Researcher: The target is a cyclic nucleotide-binding domain-containing protein from Alphaproteobacteria.

Target sequence: MELAKVATATTQFLPFLDPAEESALLAAAPVKSFARDQVVFEQNVSLRAIFLVDDGSVRVERQDRGAMIPIAVLGAGEFFGEMSFVDGTPTSARVIADEPTRLRVIDTATVDSLTKADPGFAARLYRSIAAILAERLRLTSMRAYGDQSWG

Starting minibinder: KLSDEDLAKLYKAAIKLISKNPKELIEFLNSSSSKSSEEISKFIKEKNEEVEKLFKEMDELIEKSQ

Modeller: All structures and binding effects are computed, not measured, and may be mistaken.

Researcher: Is K16P+N21M+L29M+F55N a gain, a loss or neutral? Binder K16, N21 and F55 touch target M83, L137 and A130 respectively; L29 has no steady partner.

Modeller: A predicted loss against the starting design, our baseline. No reliable binding pose emerges, so new contacts are unknown, but proline may disrupt the binder's first helix.

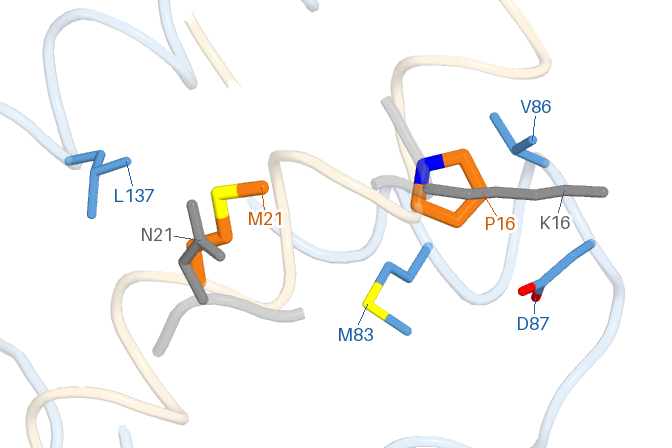
K16P+N21M near target M83 and L137, with old side chains gray, new ones orange and target residues blue. Each close-up shows one of several predicted models, with close polar atoms joined by dashes; the text follows the consensus of the predictions, so the two can differ.

Researcher: What happens to binding with S19W+I44H+N48E+F55V? S19 grazes target E82, I44 and F55 meet target S141 and A130, and N48 hydrogen-bonds to target R138's backbone.

Modeller: It is predicted to fall sharply, with no dependable pose. Tryptophan may crowd position 19 while valine removes packing at 55.

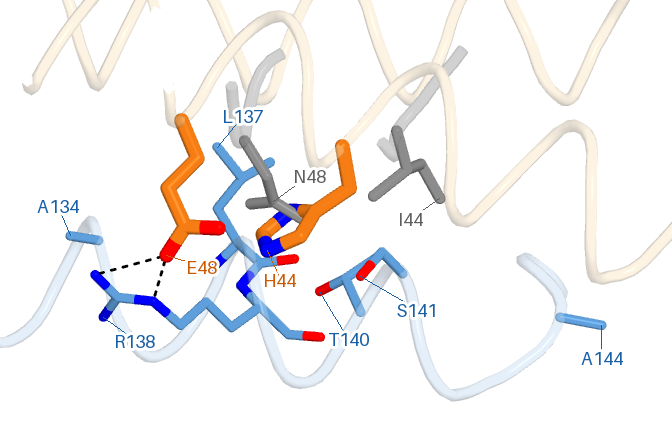
I44H+N48E near target L137, R138 and S141.

Researcher: How does L7I+I15V+I18S+I44K compare with the baseline? L7 grazes target A123, I15 meets target V86 and I129, I18 target L133, and I44 target S141.

Modeller: Its predicted affinity falls short, and its placement is uncertain. Serine at 18 may give up useful nonpolar contact.

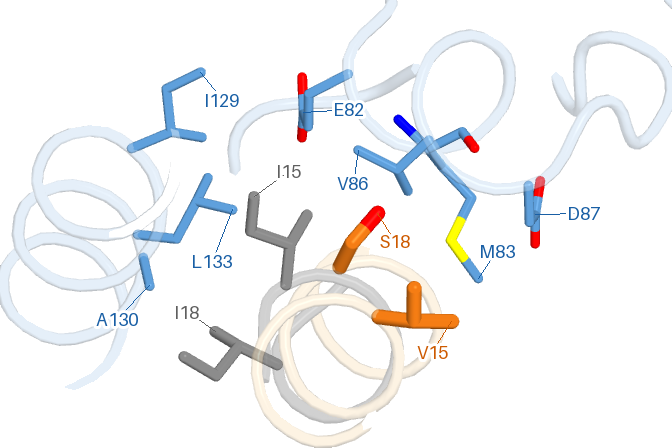
I15V+I18S overlaid on the baseline pose, near target V86, I129 and L133.

Researcher: Classify L7F+Y11T+I18V+I26M. Besides those L7 and I18 contacts, Y11 lies against target Y126 and R127, and I26 against target I71.

Modeller: A large predicted loss, without a trustworthy pose. Losing the ring at 11 is one possible cause.

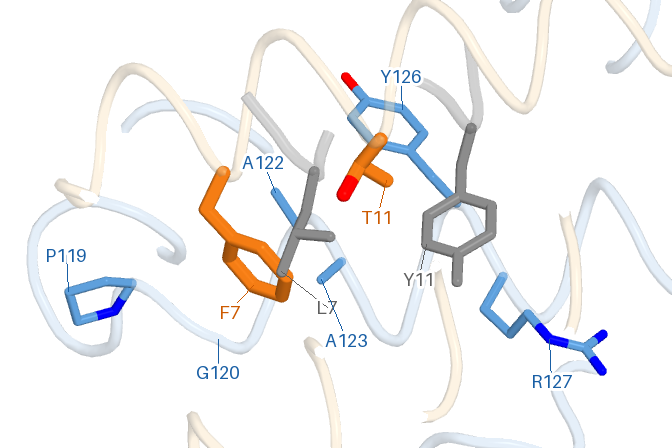
Y11T+L7F near target A123, Y126 and R127.

Researcher: What does A8F+S41Y do? A8 nestles against target A122, A123 and Y126; S41 brushes target S141.

Modeller: Modelled binding drops steeply, and the pose is unresolved. Phenylalanine may not fit alanine's space, though S41Y could contribute.

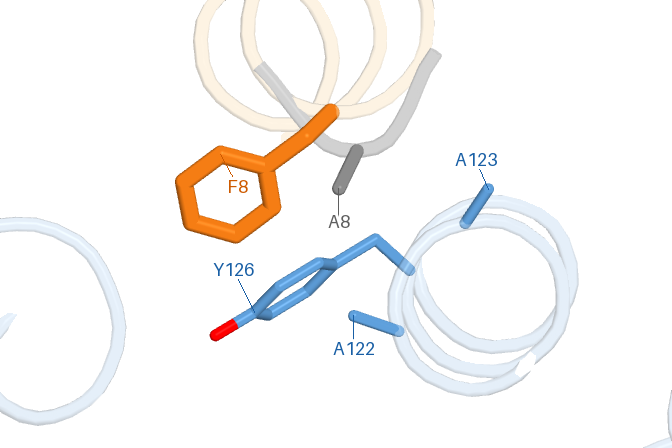
A8F near target A122, A123 and Y126.

Researcher: How does I18S+I44K alone compare? I18 covers target A130, L133 and A134, and I44 touches target S141.

Modeller: It trails the baseline in predicted affinity, with no clear pose. This pair suffices for a loss, perhaps because small, polar serine suits that nonpolar patch poorly.

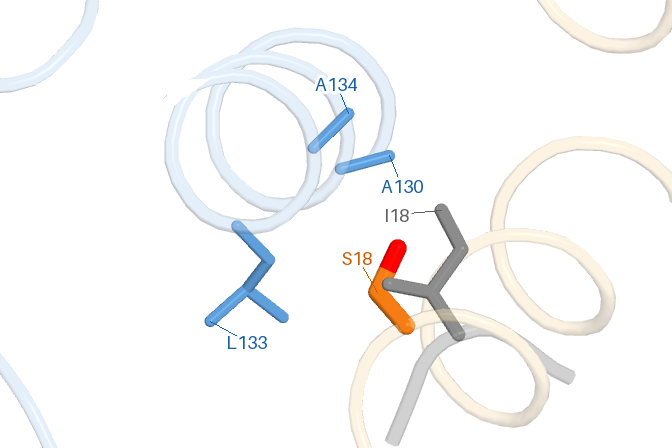
I18S near target A130, L133 and A134.

Researcher: Gain, loss or neutral for Y11E+K23V? Y11 hydrogen-bonds to target R127, and K23 skims target W150.

Modeller: A large predicted loss, with contacts undetermined. Any attraction between glutamate and target R127 seemingly cannot replace aromatic packing.

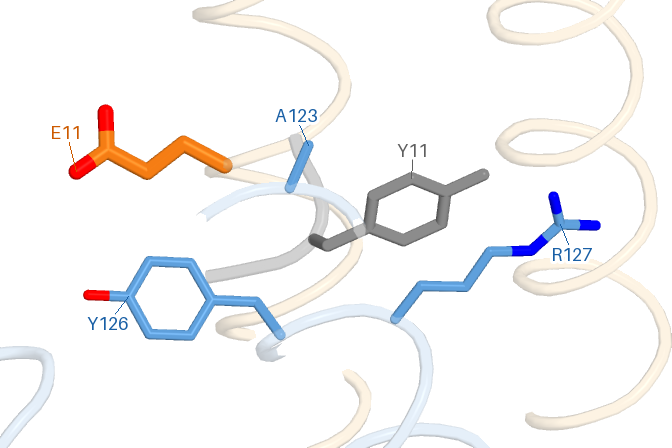
Y11E overlaid on the baseline pose, near target Y126 and R127.

Researcher: What happens with Y11F+N21D? Y11 rests on target Y126 and R127, and N21 on target L137.

Modeller: Binding is expected to weaken greatly, and no pose is convincing. The ring survives, so the cost could lie in its missing hydroxyl or in aspartate's charge beside a leucine.

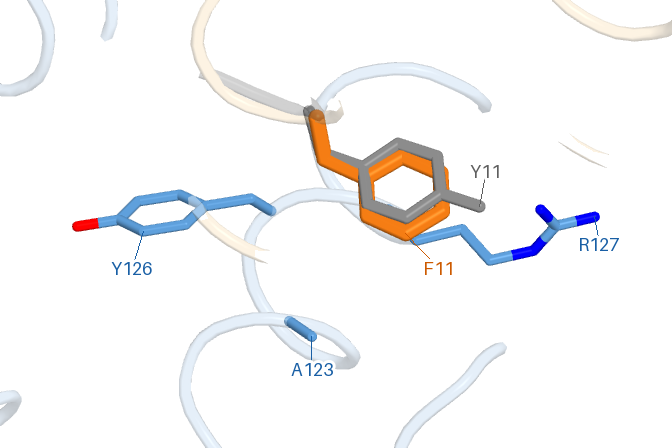
Y11F near target Y126 and R127.

Researcher: How does K12R+I15L+N48D+V51S measure up? K12 and I15 share target V86 and Y126, N48 meets target L137 and R138, and V51 target A134.

Modeller: Its predicted affinity is far below the baseline's. With no reliable pose, one guess is that aspartate and serine make the binder's second helix too polar.

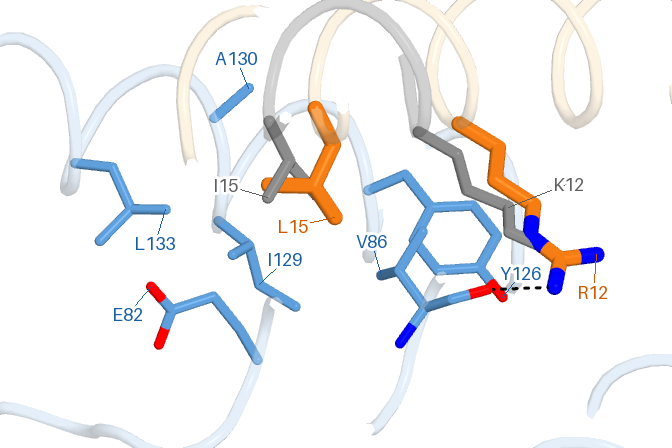
I15L+K12R near target V86, Y126 and I129.

Researcher: Label L7F+Y11V. L7 lightly touches target A123, while Y11 engages target Y126 and R127.

Modeller: A large predicted loss, with placement unclear. Valine probably cannot cover what the ring does, although L7F again complicates the reading.

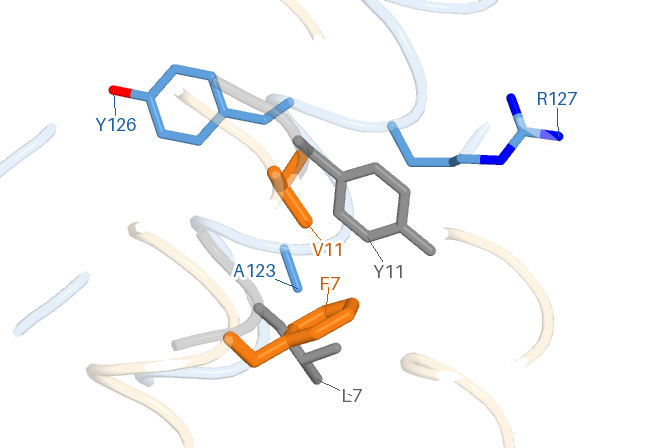
Y11V+L7F near target A123, Y126 and R127.

Researcher: What becomes of binding with K12R+I18Y? K12 lies along target V86 and Y126, and I18 along target A130, L133 and A134.

Modeller: It is predicted to drop heavily. The contacts are unresolved, but tyrosine may be too bulky at 18.

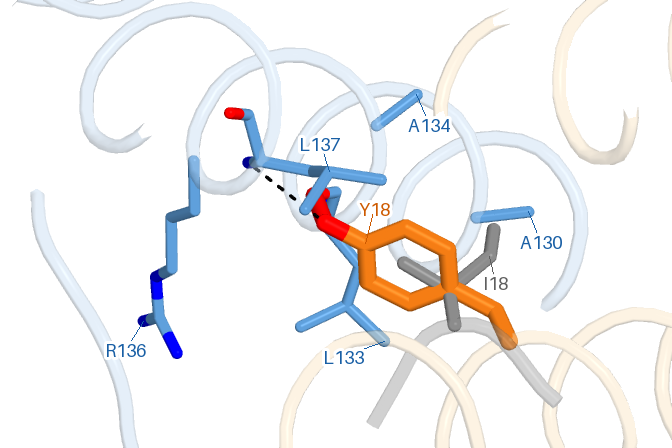
I18Y near target L133, A134 and L137.

Researcher: How does I18M+I40V compare? I18 occupies that same patch, while I40 makes no lasting target contact.

Modeller: This mutant is predicted to bind less well and lacks a dependable pose. Methionine is nonpolar too, so shape or rigidity may matter.

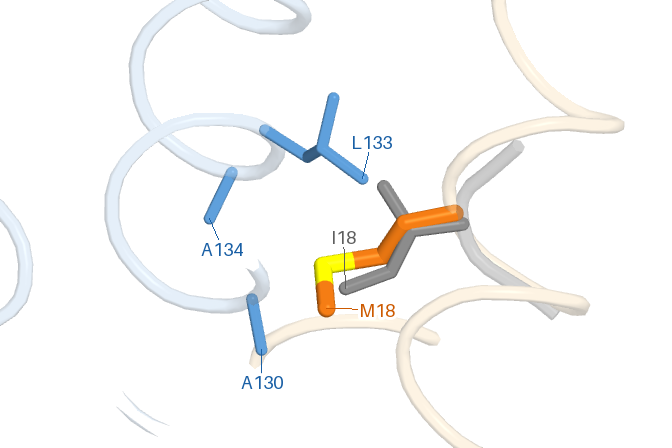
I18M near target A130, L133 and A134.

Researcher: Classify I18L+K23R. I18 sits against target L133 and nearby alanines, and K23 just reaches target W150.

Modeller: A predicted loss, again with uncertain geometry. Every replacement at 18 so far accompanies a loss, suggesting a preference for isoleucine, though none comes alone.

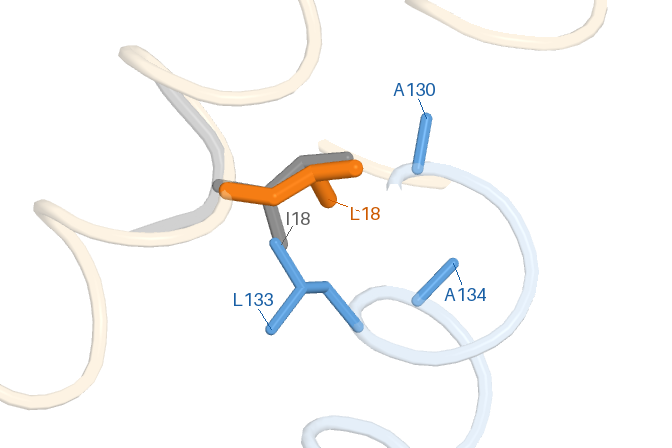
I18L near target A130, L133 and A134.

Researcher: What happens with Y11W+I40V? Y11 contacts target Y126 and hydrogen-bonds to target R127; I40 has no steady partner.

Modeller: Predicted binding goes up, and this mutant becomes the baseline. W11 loses the hydrogen bond but keeps both partners and adds target A130, while binder F55 gains target A131. V40 makes no steady contact, so the broader ring is the likelier cause.

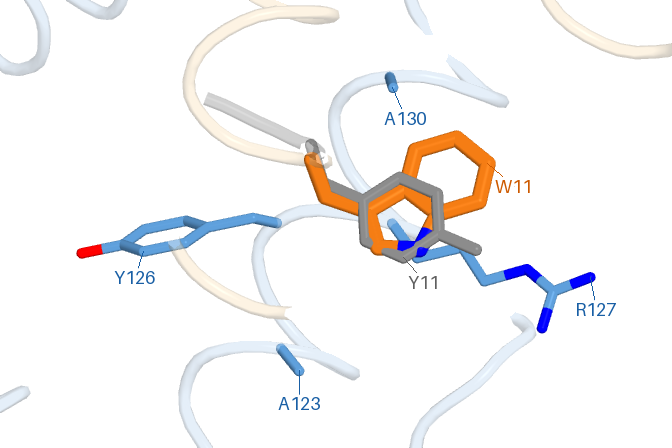
Y11W near target Y126, R127 and A130.

Researcher: How does I15V+I18A+S41K+E60K compare with that baseline? I15 touches target V86, Y126, I129 and A130, and I18 target A130 and L133. S41 grazes target Y145; E60 has no regular partner.

Modeller: It falls short in predicted affinity. V15 keeps those partners and K41 settles against target Y145, but A18 holds only target L133. Binder A8 loses target Y126, and binder D4 nears the like-charged target D118. Thinner packing at 18 plausibly contributes.

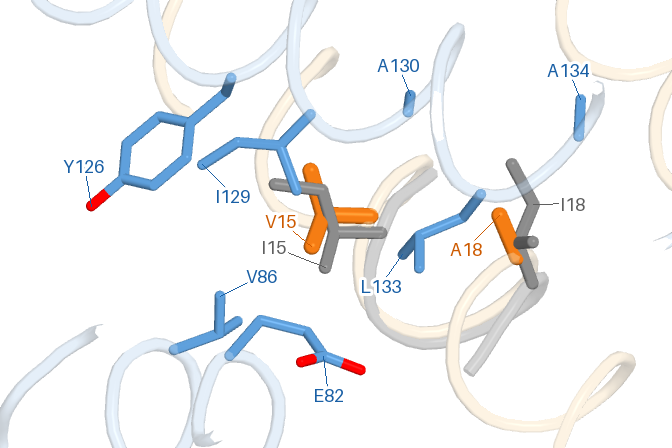
I15V+I18A near target V86, A130 and L133.

Researcher: Gain, loss or neutral for I15V+P22L+E27I+I44K? I15 has the contacts just described, I44 touches target S141, and neither P22 nor E27 steadily touches the target in this baseline.

Modeller: A large predicted gain, so all four join the baseline. The pose shifts, and L22 lies against target V6, R136 and L137. V15 adds target E82, K44 hydrogen-bonds to target S141's backbone, and I27 only brushes target R62. Binder I18, S19 and L25 gain target A134, E82 and L137 respectively, while A8 loses target Y126 and N21 loses target L137.

Replacing proline with leucine may both steady the helix and fill a nonpolar site, but no mutant isolates that effect.

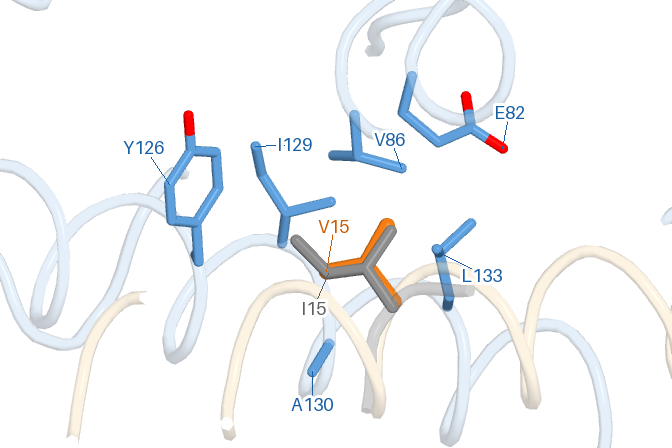
I15V near target E82, V86 and I129.

Researcher: What does W11Y+S34G+V40I+M58I do? W11 covers target Y126, R127 and A130, and V40 skims target Y145 and Q148. M58 and loop residue S34 lack steady contacts.

Modeller: Predicted binding stays about level, so the baseline stands. Y11 gives up target A130 but regains the hydrogen bond to target R127. Binder N48 gains target R138, while L22, L25 and I26 lose some packing. These changes may offset one another, and either ring seems workable here.

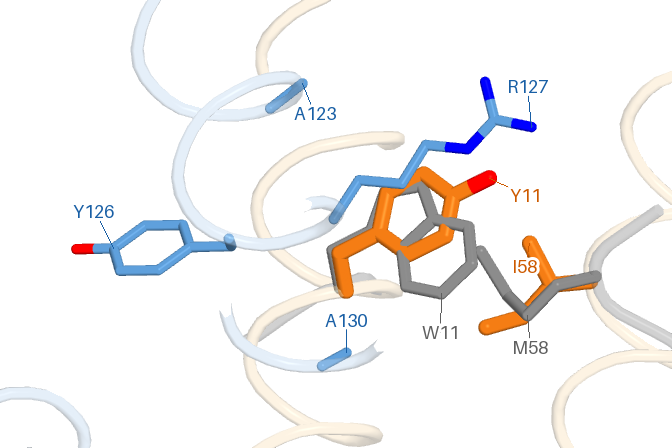
W11Y+M58I near target Y126, R127 and A130.

Researcher: How does W11V+L22W+N30M+F55W compare? W11 and L22 sit as described, N30 hydrogen-bonds to target A4's backbone, and F55 covers target A130, A131 and A134.

Modeller: Its predicted affinity is far lower. W22 reaches target I71 and A72 and hydrogen-bonds to target T140, but leaves target V6. V11 loses target A130, W55 loses target A134, and M30 touches target P70 without the backbone bond. Valine at 11 again looks costly, though any of the four could contribute.

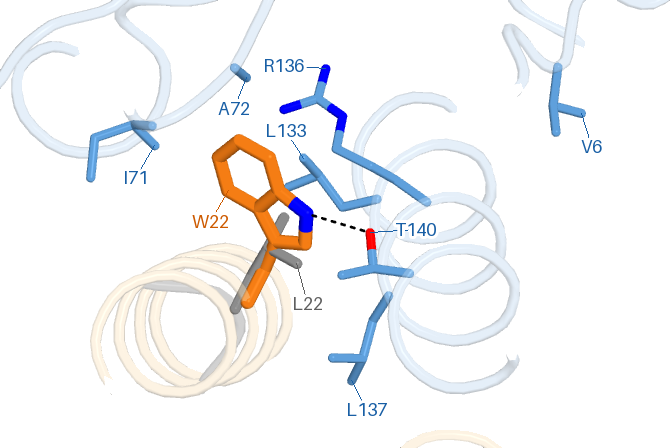
L22W near target V6, I71, L137 and T140.

Researcher: Label S19Y+K44I+K47W+F55V. S19 hydrogen-bonds to target E82, and K44 to target S141's backbone. K47 grazes target L137, and F55 covers those target alanines.

Modeller: A large predicted loss. Y19 hydrogen-bonds to target S92 instead, and I44 swaps its bond for contact with target A144 and Y145. W47 finds no steady partner, and V55 scarcely reaches target A134. Binder V15 also loses target E82 and V86, so crowding at 19 may compound the lost packing at 55.

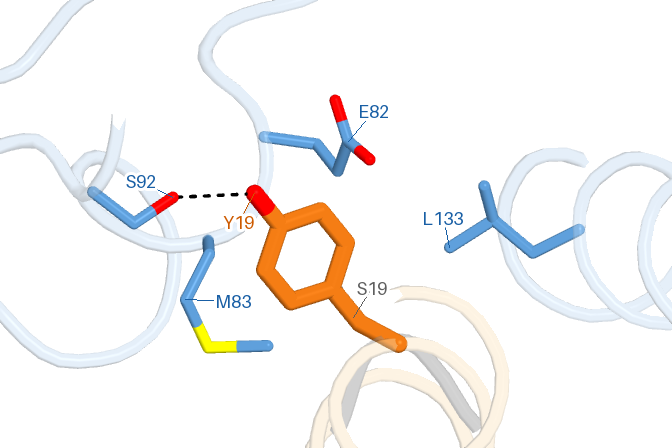
S19Y near target E82, M83 and S92.

Researcher: Which design comes out best overall?

Modeller: The one carrying Y11W+I15V+P22L+E27I+I40V+I44K. It is predicted to bind far better than the start, with a confidently modelled interface.

Its sequence: KLSDEDLAKLWKAAVKLISKNLKELIIFLNSSSSKSSEEVSKFKKEKNEEVEKLFKEMDELIEKSQ

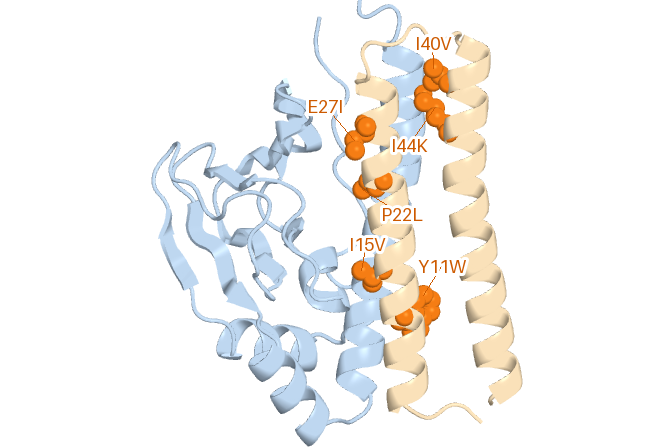
The final complex, with the target pale blue, the binder pale orange and mutated side chains as orange spheres.

Researcher: What does this target want from a binder?

Modeller: The predictions favor nonpolar packing along the target helix from A122 to L137. On the binder, that means small alanine at 8, tryptophan or tyrosine at 11, valine or isoleucine at 15, isoleucine at 18, leucine at 22 and phenylalanine at 55. Around these, the best model has hydrogen bonds from binder S19 to target E82, N30 to target A4, and K44 and N48 to target S141. Binder K16 and D59 form salt bridges with target D87 and R127.

The predictions disfavor small or acidic residues at 11, bulky rings at 8, 18, 19 or 22, smaller side chains at 18 or 55, and proline within the first helix. Every mutant combines changes, so each preference remains an inference.